# Designing a nanobody against a Mut7-C RNAse domain protein

The target is a Mut7-C RNAse domain-containing protein from Ignavibacteria. Every structure and binding outcome here is a computer prediction, not an assay result.

Target sequence: MKFAVDVMLGRVAKWLRMIGYDASYDRGITPDKLAEQANQEGRIVLTRNHEWPPPVAPQQVYVLTAHRYWEQLRQVVEHFQLDWKTNAFTRCTECNVPLNRVPLESVIERVPEKVRTLKTEFFECPQCKRVYWHGAHVANTLKRLEQWLGEQKEVSHSDFSG

Starting nanobody: QVQLQESGGGLVQAGGSLRLSCAASGSTSSINIMGWYRQAPGKEREFVATIAYAGTTLYADSVKGRFTISRDNAKNTVYLQMNSLKPEDTAVYYCAVETWDGSDTGDNFDYWGQGTQVTVSS

Modelled complex:
Amino acid sequence: MKFAVDVMLGRVAKWLRMIGYDASYDRGITPDKLAEQANQEGRIVLTRNHEWPPPVAPQQVYVLTAHRYWEQLRQVVEHFQLDWKTNAFTRCTECNVPLNRVPLESVIERVPEKVRTLKTEFFECPQCKRVYWHGAHVANTLKRLEQWLGEQKEVSHSDFSG
Amino acid sequence: QVQLQESGGGLVQAGGSLRLSCAASGSTSSINIMGWYRQAPGKEREFVATIAYAGTTLYADSVKGRFTISRDNAKNTVYLQMNSLKPEDTAVYYCAVETWDGSDTGDNFDYWGQGTQVTVSS
Repeated sequence: MKFAVDVMLGRVAKWLRMIGYDASYDRGITPDKLAEQANQEGRIVLTRNHEWPPPVAPQQVYVLTAHRYWEQLRQVVEHFQLDWKTNAFTRCTECNVPLNRVPLESVIERVPEKVRTLKTEFFECPQCKRVYWHGAHVANTLKRLEQWLGEQKEVSHSDFSG
Repeated sequence: QVQLQESGGGLVQAGGSLRLSCAASGSTSSINIMGWYRQAPGKEREFVATIAYAGTTLYADSVKGRFTISRDNAKNTVYLQMNSLKPEDTAVYYCAVETWDGSDTGDNFDYWGQGTQVTVSS
């Protein structure tokens, strides 16, 4: 499932990429070009607007009604029943391409000295060469995703007493 | 870090016009969406208008046809032309900026101005 994201929804595009989905975004695109590109590439357009200028309308469109971007992200995840856990952190948020796992030696000059001693995996965007690793930032991001996208749960056991 | 400087507020008669400006400075290369919000005394802050980098606009229903948002990307400045002003437009108007590389707080806008008072007398 691939998305084409409206210019007003750039933060949603970033977060869809964060959870592993192909979400195209171009802050300079016009509505007619967005629809044309989405139709050619088989993408679902995400937008806040119902109206499309002639001559091209998107074949697949979902209109977001929430005001905050985390709620907009939740709308998309719930509507399309997206898995937000399994493929998190597998795609470059800037380039929208899959990340490559790389040995530390190939990227050592581009990582902080303290990170060089960690026993962790390293990843590189093949396009922009940005380096990623799984550390405290990833753990904090997962906590935030759980807050935004996790199921709302009441007390799970009725036999618990205070 | 982005700093926002608002100007153009003031007192105006009903039916009159004002033009608000908001200039962004600092780390401006990542600025994406710019916009205006307002807050009247005793009310929650409400959306007025936003404008995307390439010029696509969105307006609150209460201001459509009367207010026009525009931006100058070379100056990193957003404008709000307010025509046919009504007493109910009286509020503090806030400039807001979304950056592509902004914080993961859940809010749409990462930076806010201090606000400029607009007062519309009958």

Numbering runs sequentially along each chain, not by an antibody scheme. Substitutions always refer to the binder.

The starting design uses all three binding loops. CDR1 hydrogen-bonds to target Tyr25 and Arg27, while CDR2 rests against target Val7, Met8, Arg27, Gly28 and Arg48. CDR3 forms salt bridges with target Arg11 and Arg144, lays Trp100 against target Gly10 and Tyr25, and reaches target His67 to Tyr69. Each variant modifies the current lead, initially this design.

## Variant 1: Y53Q/A54R

In CDR2, Tyr53 leans on target Arg27 and Ala54 on target Gly28. What is the expected binding outcome?

Prediction: Probably unchanged, so the lead stays. Gln53 makes no lasting contact, while Arg54 hydrogen-bonds to the backbone of target Gly28. Gains and losses may cancel.

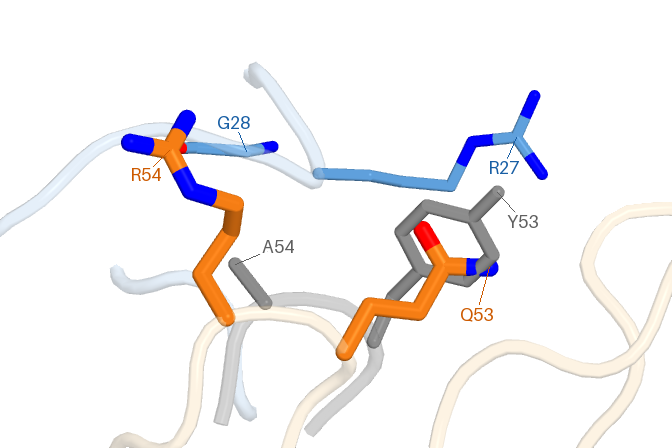
A54R and Y53Q near target Arg27 and Gly28, with old side chains gray, new ones orange and target residues blue. Here and below, any dashes link polar atoms that lie close in one sampled model; the text counts only contacts that most of the models share.

## Variant 2: S29F/T56S/D107Q

Ser29 (CDR1) grazes target Arg27, Thr56 (CDR2) rests on target Val7, and Asp107 (CDR3) skims target Arg11 and Tyr69. Is predicted binding stronger or weaker?

Prediction: Weaker. Phe29 gains a backbone hydrogen bond to target Arg27, but Ser56 only brushes target Val7, and Gln107 stays peripheral. Losing a methyl group and a negative charge may both cost something.

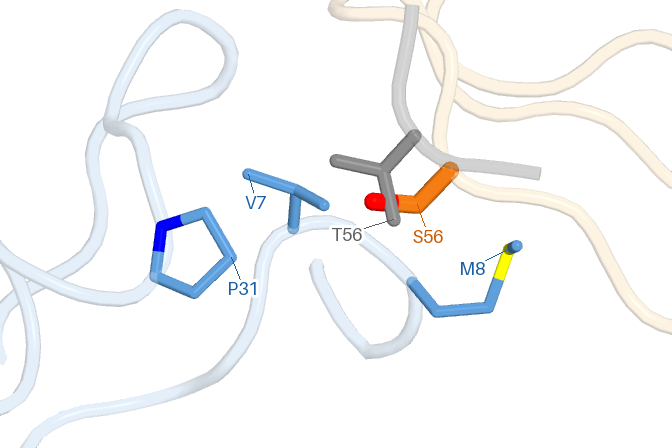
T56S beside target Val7 and Met8.

## Variant 3: I31G/I51L

Ile31 (CDR1) has a backbone hydrogen bond to target Arg27, and Ile51 (CDR2) hardly reaches target Met8. How does predicted affinity change?

Prediction: It falls sharply, and no reliable binding position emerges. Either isoleucine might support its loop's shape, but the contacts do not settle this.

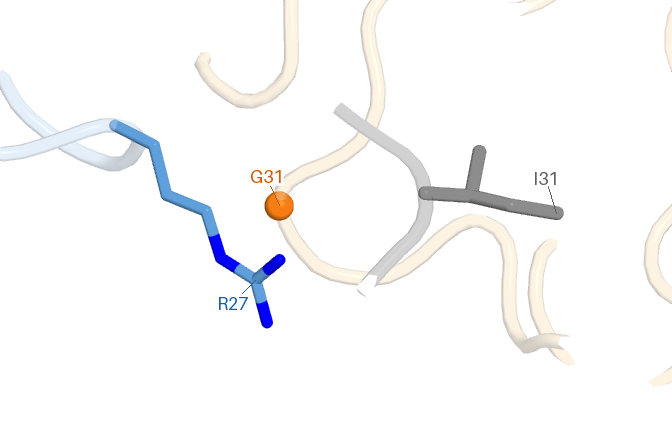
I31G near target Arg27, overlaid on the earlier design's pose.

## Variant 4: T50V/E98I

Thr50 (CDR2) brushes target Met8, and Glu98 (CDR3) forms a salt bridge with target Arg11. Gain, loss or no real change in modelled binding?

Prediction: A large loss, with the binder's placement uncertain. Both sites trade polar groups for branched hydrocarbon, which may suit them poorly.

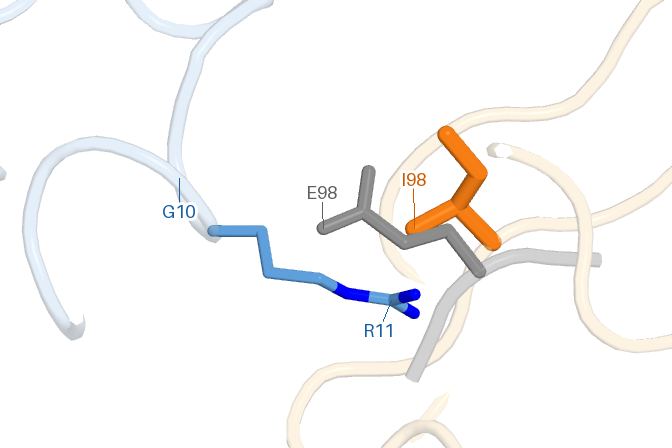
E98I beside target Gly10 and Arg11.

## Variant 5: D101I/S103D

In CDR3, Asp101 skims target Lys14, and Ser103 has a backbone hydrogen bond to target Arg11. Should this variant bind more or less avidly?

Prediction: Less avidly. Asp103 keeps the bond, while Ile101 finds no stable partner. These small contact changes leave the decline unexplained.

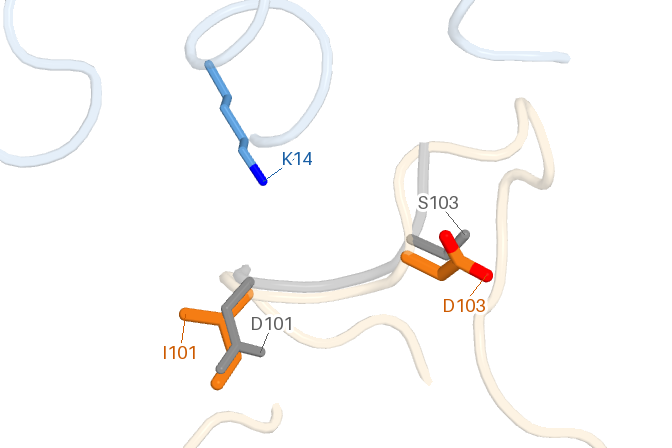
S103D and D101I near target Lys14.

## Variant 6: Y53G/A54P

Tyr53 and Ala54 still lie against target Arg27 and Gly28, respectively. How does predicted affinity compare with the current lead's?

Prediction: It matches closely, and the lead stays. Gly53 loses contact, Pro54 rests on target Gly28, and binder Trp100 now reaches target Arg27. As in variant 1, the tyrosine seems replaceable.

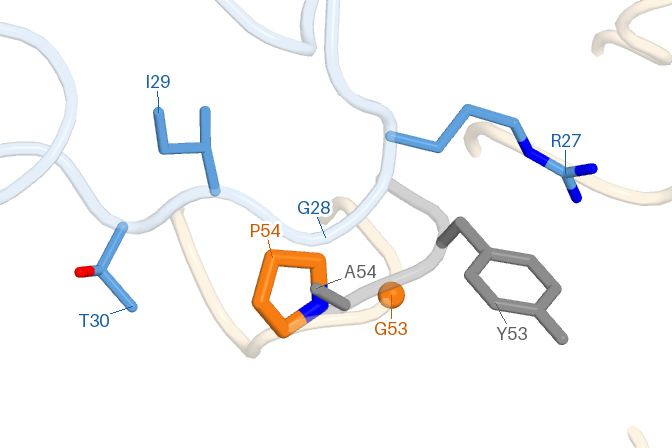
A54P and Y53G near target Arg27, Gly28 and Ile29.

## Variant 7: S103T/D104Y/G106A

In CDR3, Ser103 and Gly106 make backbone hydrogen bonds to target Arg11 and Tyr69. Asp104 contacts target Trp15 and pairs with target Arg144. What binding outcome is expected?

Prediction: Probably unchanged, so nothing carries forward. Both bonds and the salt bridge go, but Tyr104 spreads across target Lys14, Trp15, Met18 and His137. Aromatic packing plausibly compensates.

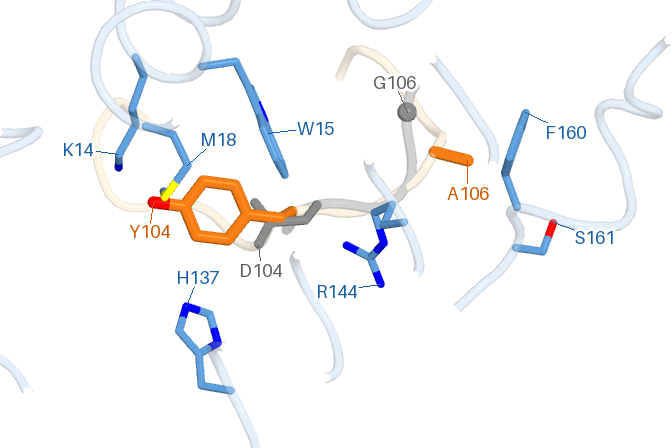
D104Y and G106A with target Lys14, Trp15, Met18, His137 and Arg144.

## Variant 8: I31S/T50P/G102Y

Ile31 bonds to target Arg27, Thr50 grazes target Met8, and Gly102 (CDR3) skims target Arg11 and Lys14. Stronger or weaker predicted binding?

Prediction: Weaker. Ser31 keeps its bond, Pro50 presses against target Met8, and Tyr102 meets target Lys14 and Trp15. Binder Trp100, Ser103 and Asp104 all lose contacts, suggesting that CDR3 is disturbed.

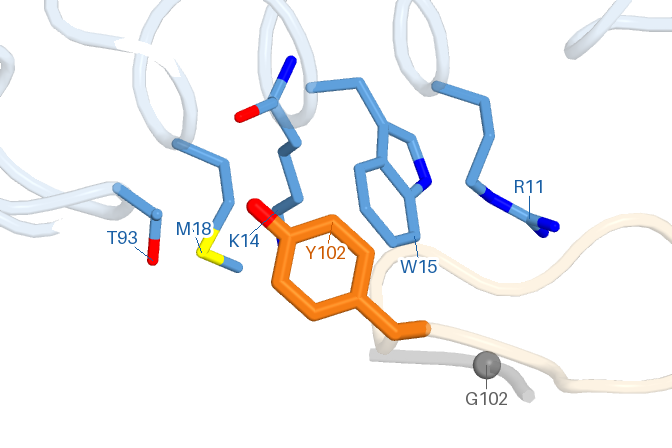
G102Y near target Arg11, Lys14 and Trp15.

## Variant 9: S29N/N32V

In CDR1, Ser29 brushes target Arg27, and Asn32 hydrogen-bonds to target Tyr25. What happens to predicted affinity?

Prediction: It falls. Asn29 gains a backbone bond to target Arg27, and Val32 leans on that arginine. Valine's side chain cannot hydrogen-bond to target Tyr25, a likely cost.

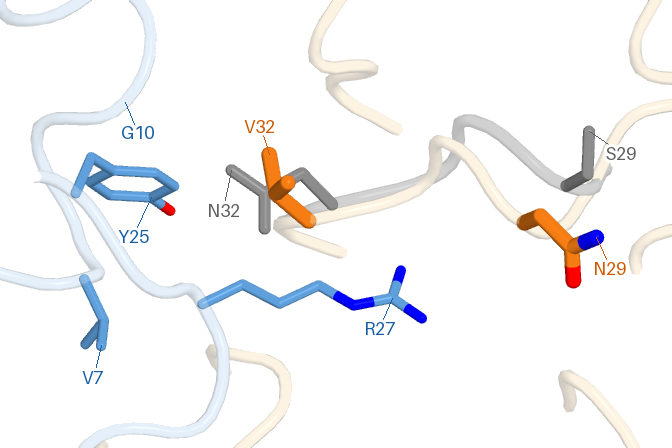
N32V and S29N near target Tyr25 and Arg27.

## Variant 10: N32E/A54N

Asn32 bonds to target Tyr25, and Ala54 sits against target Gly28. Does modelled binding gain, lose or hold?

Prediction: It gains, and this becomes the current lead. Glu32 keeps the bond and adds a salt bridge with target Arg27. Asn54 reaches target Val7 and hydrogen-bonds to the backbone of target Ile29. Either added polar contact could contribute.

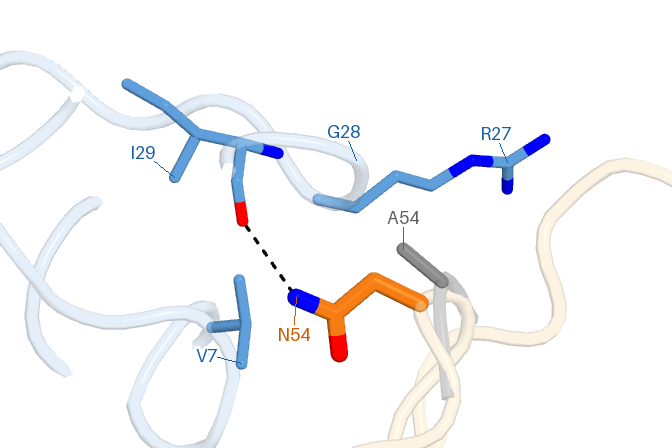
A54N among target Val7, Arg27, Gly28 and Ile29.

## Variant 11: S29P/D110N

Ser29 now has a backbone hydrogen bond to target Arg27, and Asp110 (CDR3) forms a salt bridge with target Arg11. Is more or less avid binding expected?

Prediction: Far less avid. Pro29 loses contact, and neutral Asn110 only hydrogen-bonds to target Arg11. Binder Ile31, Glu32 and Thr99 also lose hydrogen bonds, so both loops probably suffer.

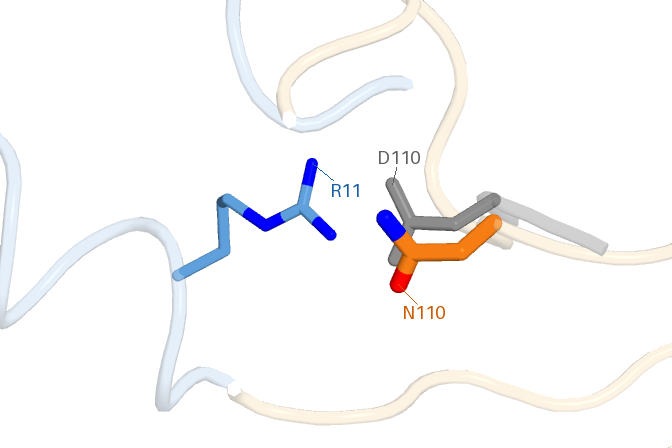
D110N beside target Arg11.

## Variant 12: E32H/N108D

Glu32 engages target Tyr25 and Arg27. Asn108 (CDR3) contacts target Arg68 and hydrogen-bonds to the backbone of target His67 and Tyr69. How does predicted affinity measure up against the lead's?

Prediction: It falls far short. Asp108 keeps only the contact with target Arg68. His32 bonds to target Val7 and Tyr25 but loses the salt bridge. Binder Ser29, Ile31 and Tyr53 also release target Arg27, a plausible cause.

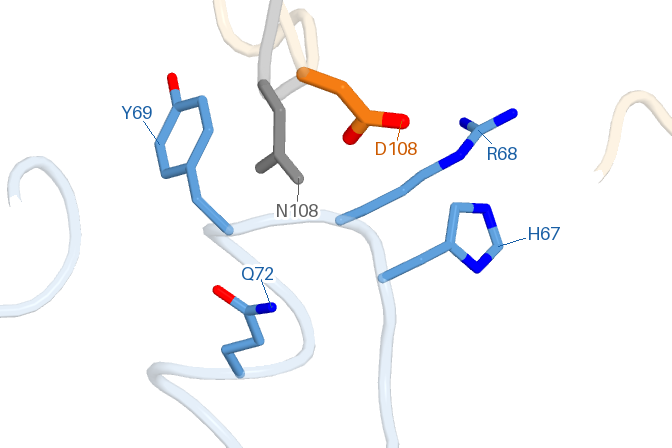
N108D near target His67, Arg68 and Tyr69.

## Variant 13: T56V/W100L/D104E

Thr56 touches target Val7. Trp100 lies against target Gly10, Lys14 and Tyr25 and hydrogen-bonds to target Glu94, while Asp104 meets target Trp15 and Arg144. What is the expected outcome?

Prediction: Probably much diminished binding, with the binder shifting position. Val56 keeps its contact, but Leu100 loses target Glu94 and Glu104 merely grazes target His137. CDR3 seems to fit less well.

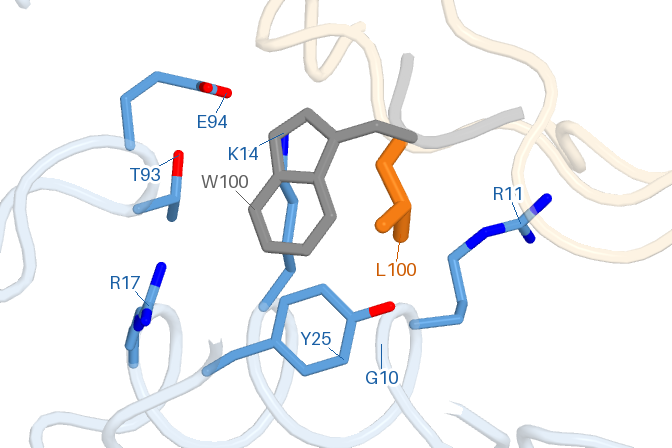
W100L among target Gly10, Arg11, Lys14, Tyr25 and Glu94.

## Variant 14: L58E/N108D

Leu58 (CDR2) now only brushes target Met8 and Arg48, and Asn108 holds target His67 to Tyr69. Is computed binding stronger or weaker?

Prediction: Stronger, making this the current lead. Glu58 forms a salt bridge with target Arg48, and Asp108 with target Arg68. Charge pairing apparently outweighs lost hydrogen bonds. N108D also appears in variant 12, so its companion substitution seems to matter.

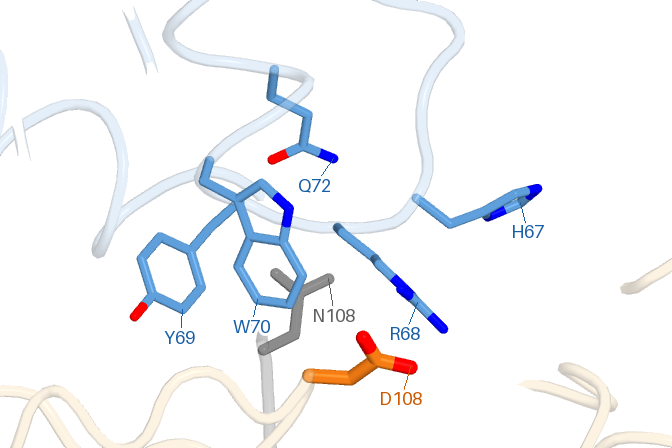
N108D with target His67, Arg68, Tyr69 and Trp70.

## Variant 15: N54Q/E98Y

Asn54 contacts target Val7, Gly28 and Ile29, and Glu98 now simply rests against target Arg11. Which way does predicted affinity move?

Prediction: It falls. Gln54 preserves those contacts, and Tyr98 adds hydrogen bonds to target Arg11. However, binder Asp104 loses its salt bridge with target Arg144. The bulky ring may unsettle CDR3.

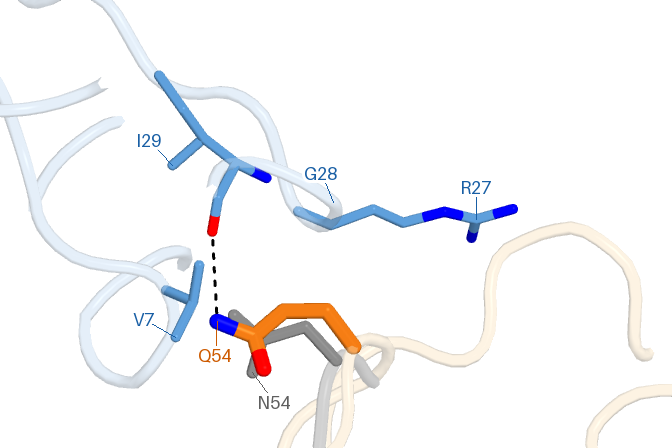
N54Q near target Val7, Gly28 and Ile29.

## Variant 16: S30G/E98R/T105D

Ser30 (CDR1) grazes target Arg27, Glu98 rests against target Arg11, and Thr105 (CDR3) skims target Arg144. Gain, loss or no real change in predicted binding?

Prediction: Gain, and this becomes the current lead. The new residues keep similar contacts, and binder Asp108 gains a bond to the backbone of target Tyr69. Yet binder Glu32 and Asp104 lose their salt bridges, and binder Asp101 approaches like-charged target Glu94. The contacts do not explain the improvement.

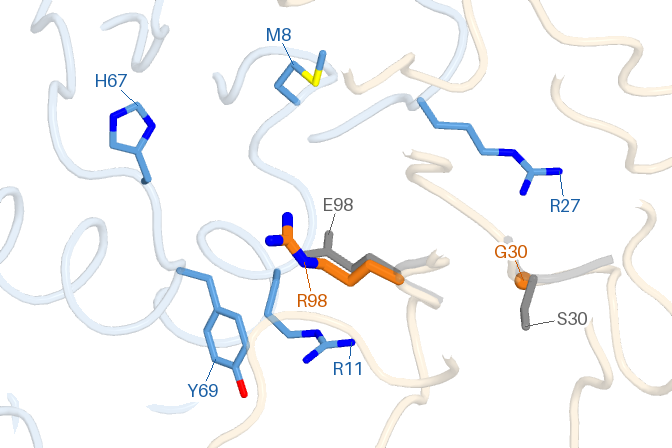
E98R and S30G with target Met8, Arg11 and Arg27.

## Variant 17: G30A/W100Q

Gly30 brushes target Arg27, and Trp100 engages target Gly10, Lys14, Tyr25 and Glu94. Should binding be more or less avid?

Prediction: Less avid. Ala30 stays peripheral, while Gln100 makes only glancing contacts. Losing the broad indole ring is the likelier cause, consistent with variant 13.

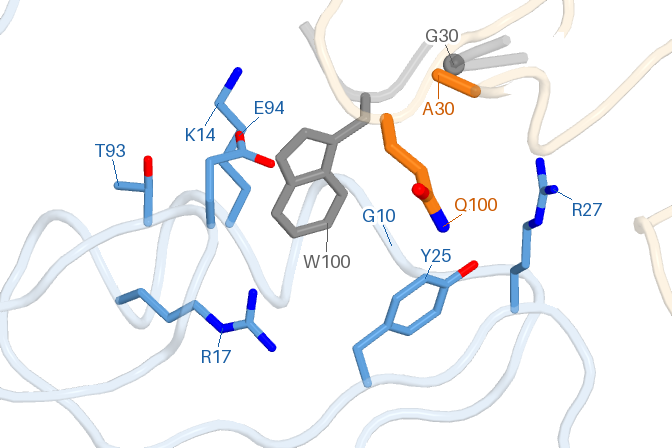
W100Q and G30A near target Lys14, Tyr25, Arg27 and Glu94.

## Variant 18: I51F/D108E

Ile51 hardly reaches target Met8. Asp108 contacts target Arg68 and Trp70 and bonds to the backbone of target Tyr69. How does predicted affinity compare with the lead's?

Prediction: It falls far short, with no dependable placement. Glutamate may be too long here, though variant 3 also replaces Ile51 and fares similarly.

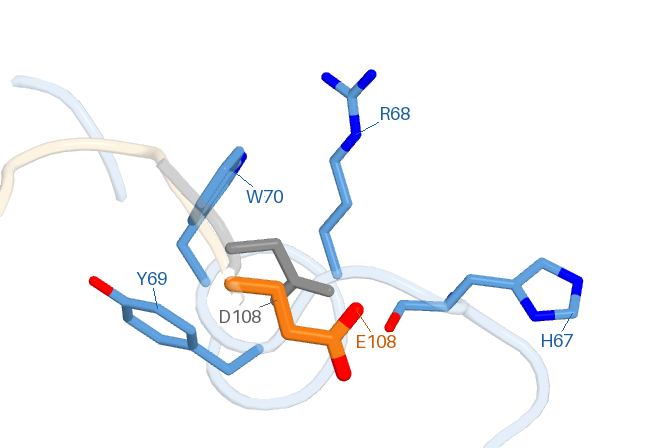
D108E near target Arg68, Tyr69 and Trp70, overlaid on the earlier design's pose.

## What this target wants from a binder

The best design is variant 16, carrying S30G/N32E/A54N/L58E/E98R/T105D/N108D. It is predicted to bind far better than the start, with a confidently modelled interface.

Final sequence: QVQLQESGGGLVQAGGSLRLSCAASGSTSGIEIMGWYRQAPGKEREFVATIAYNGTTEYADSVKGRFTISRDNAKNTVYLQMNSLKPEDTAVYYCAVRTWDGSDDGDDFDYWGQGTQVTVSS

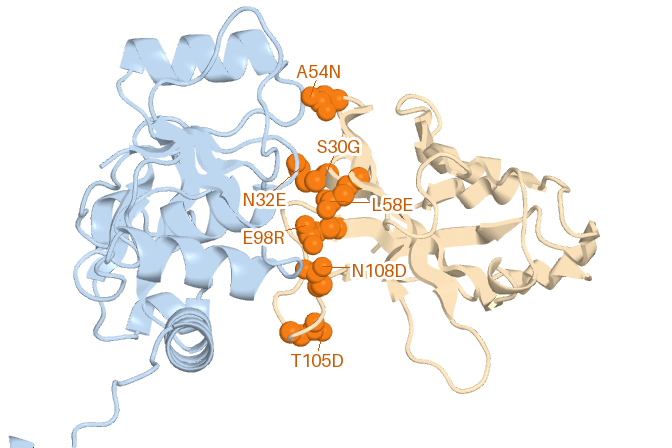
The final complex, with the target pale blue, the binder pale orange and side chains that differ from the start as orange spheres.

The predictions favor acidic side chains around this arginine-rich surface: binder Glu32 at target Tyr25 and Arg27, Glu58 at target Arg48, Asp108 at target Arg68, and Asp110 at target Arg11. Charge is not the whole story, since binder Arg98 is accepted beside target Arg11.

They also favor the large aromatic Trp100 against target Gly10, Lys14 and Tyr25, and polar Asn54 beside the target backbone at Arg27 to Ile29. Binder Ile33 and Ala52 cover target Met8 but are never varied, while position 53 appears tolerant.

The predictions argue against shrinking Trp100, neutralizing Asp110, placing valine or histidine at binder position 32, and replacing binder Ser29, Ile31, Thr50 or Ile51. Because substitutions always come in groups, each single-position preference remains an inference.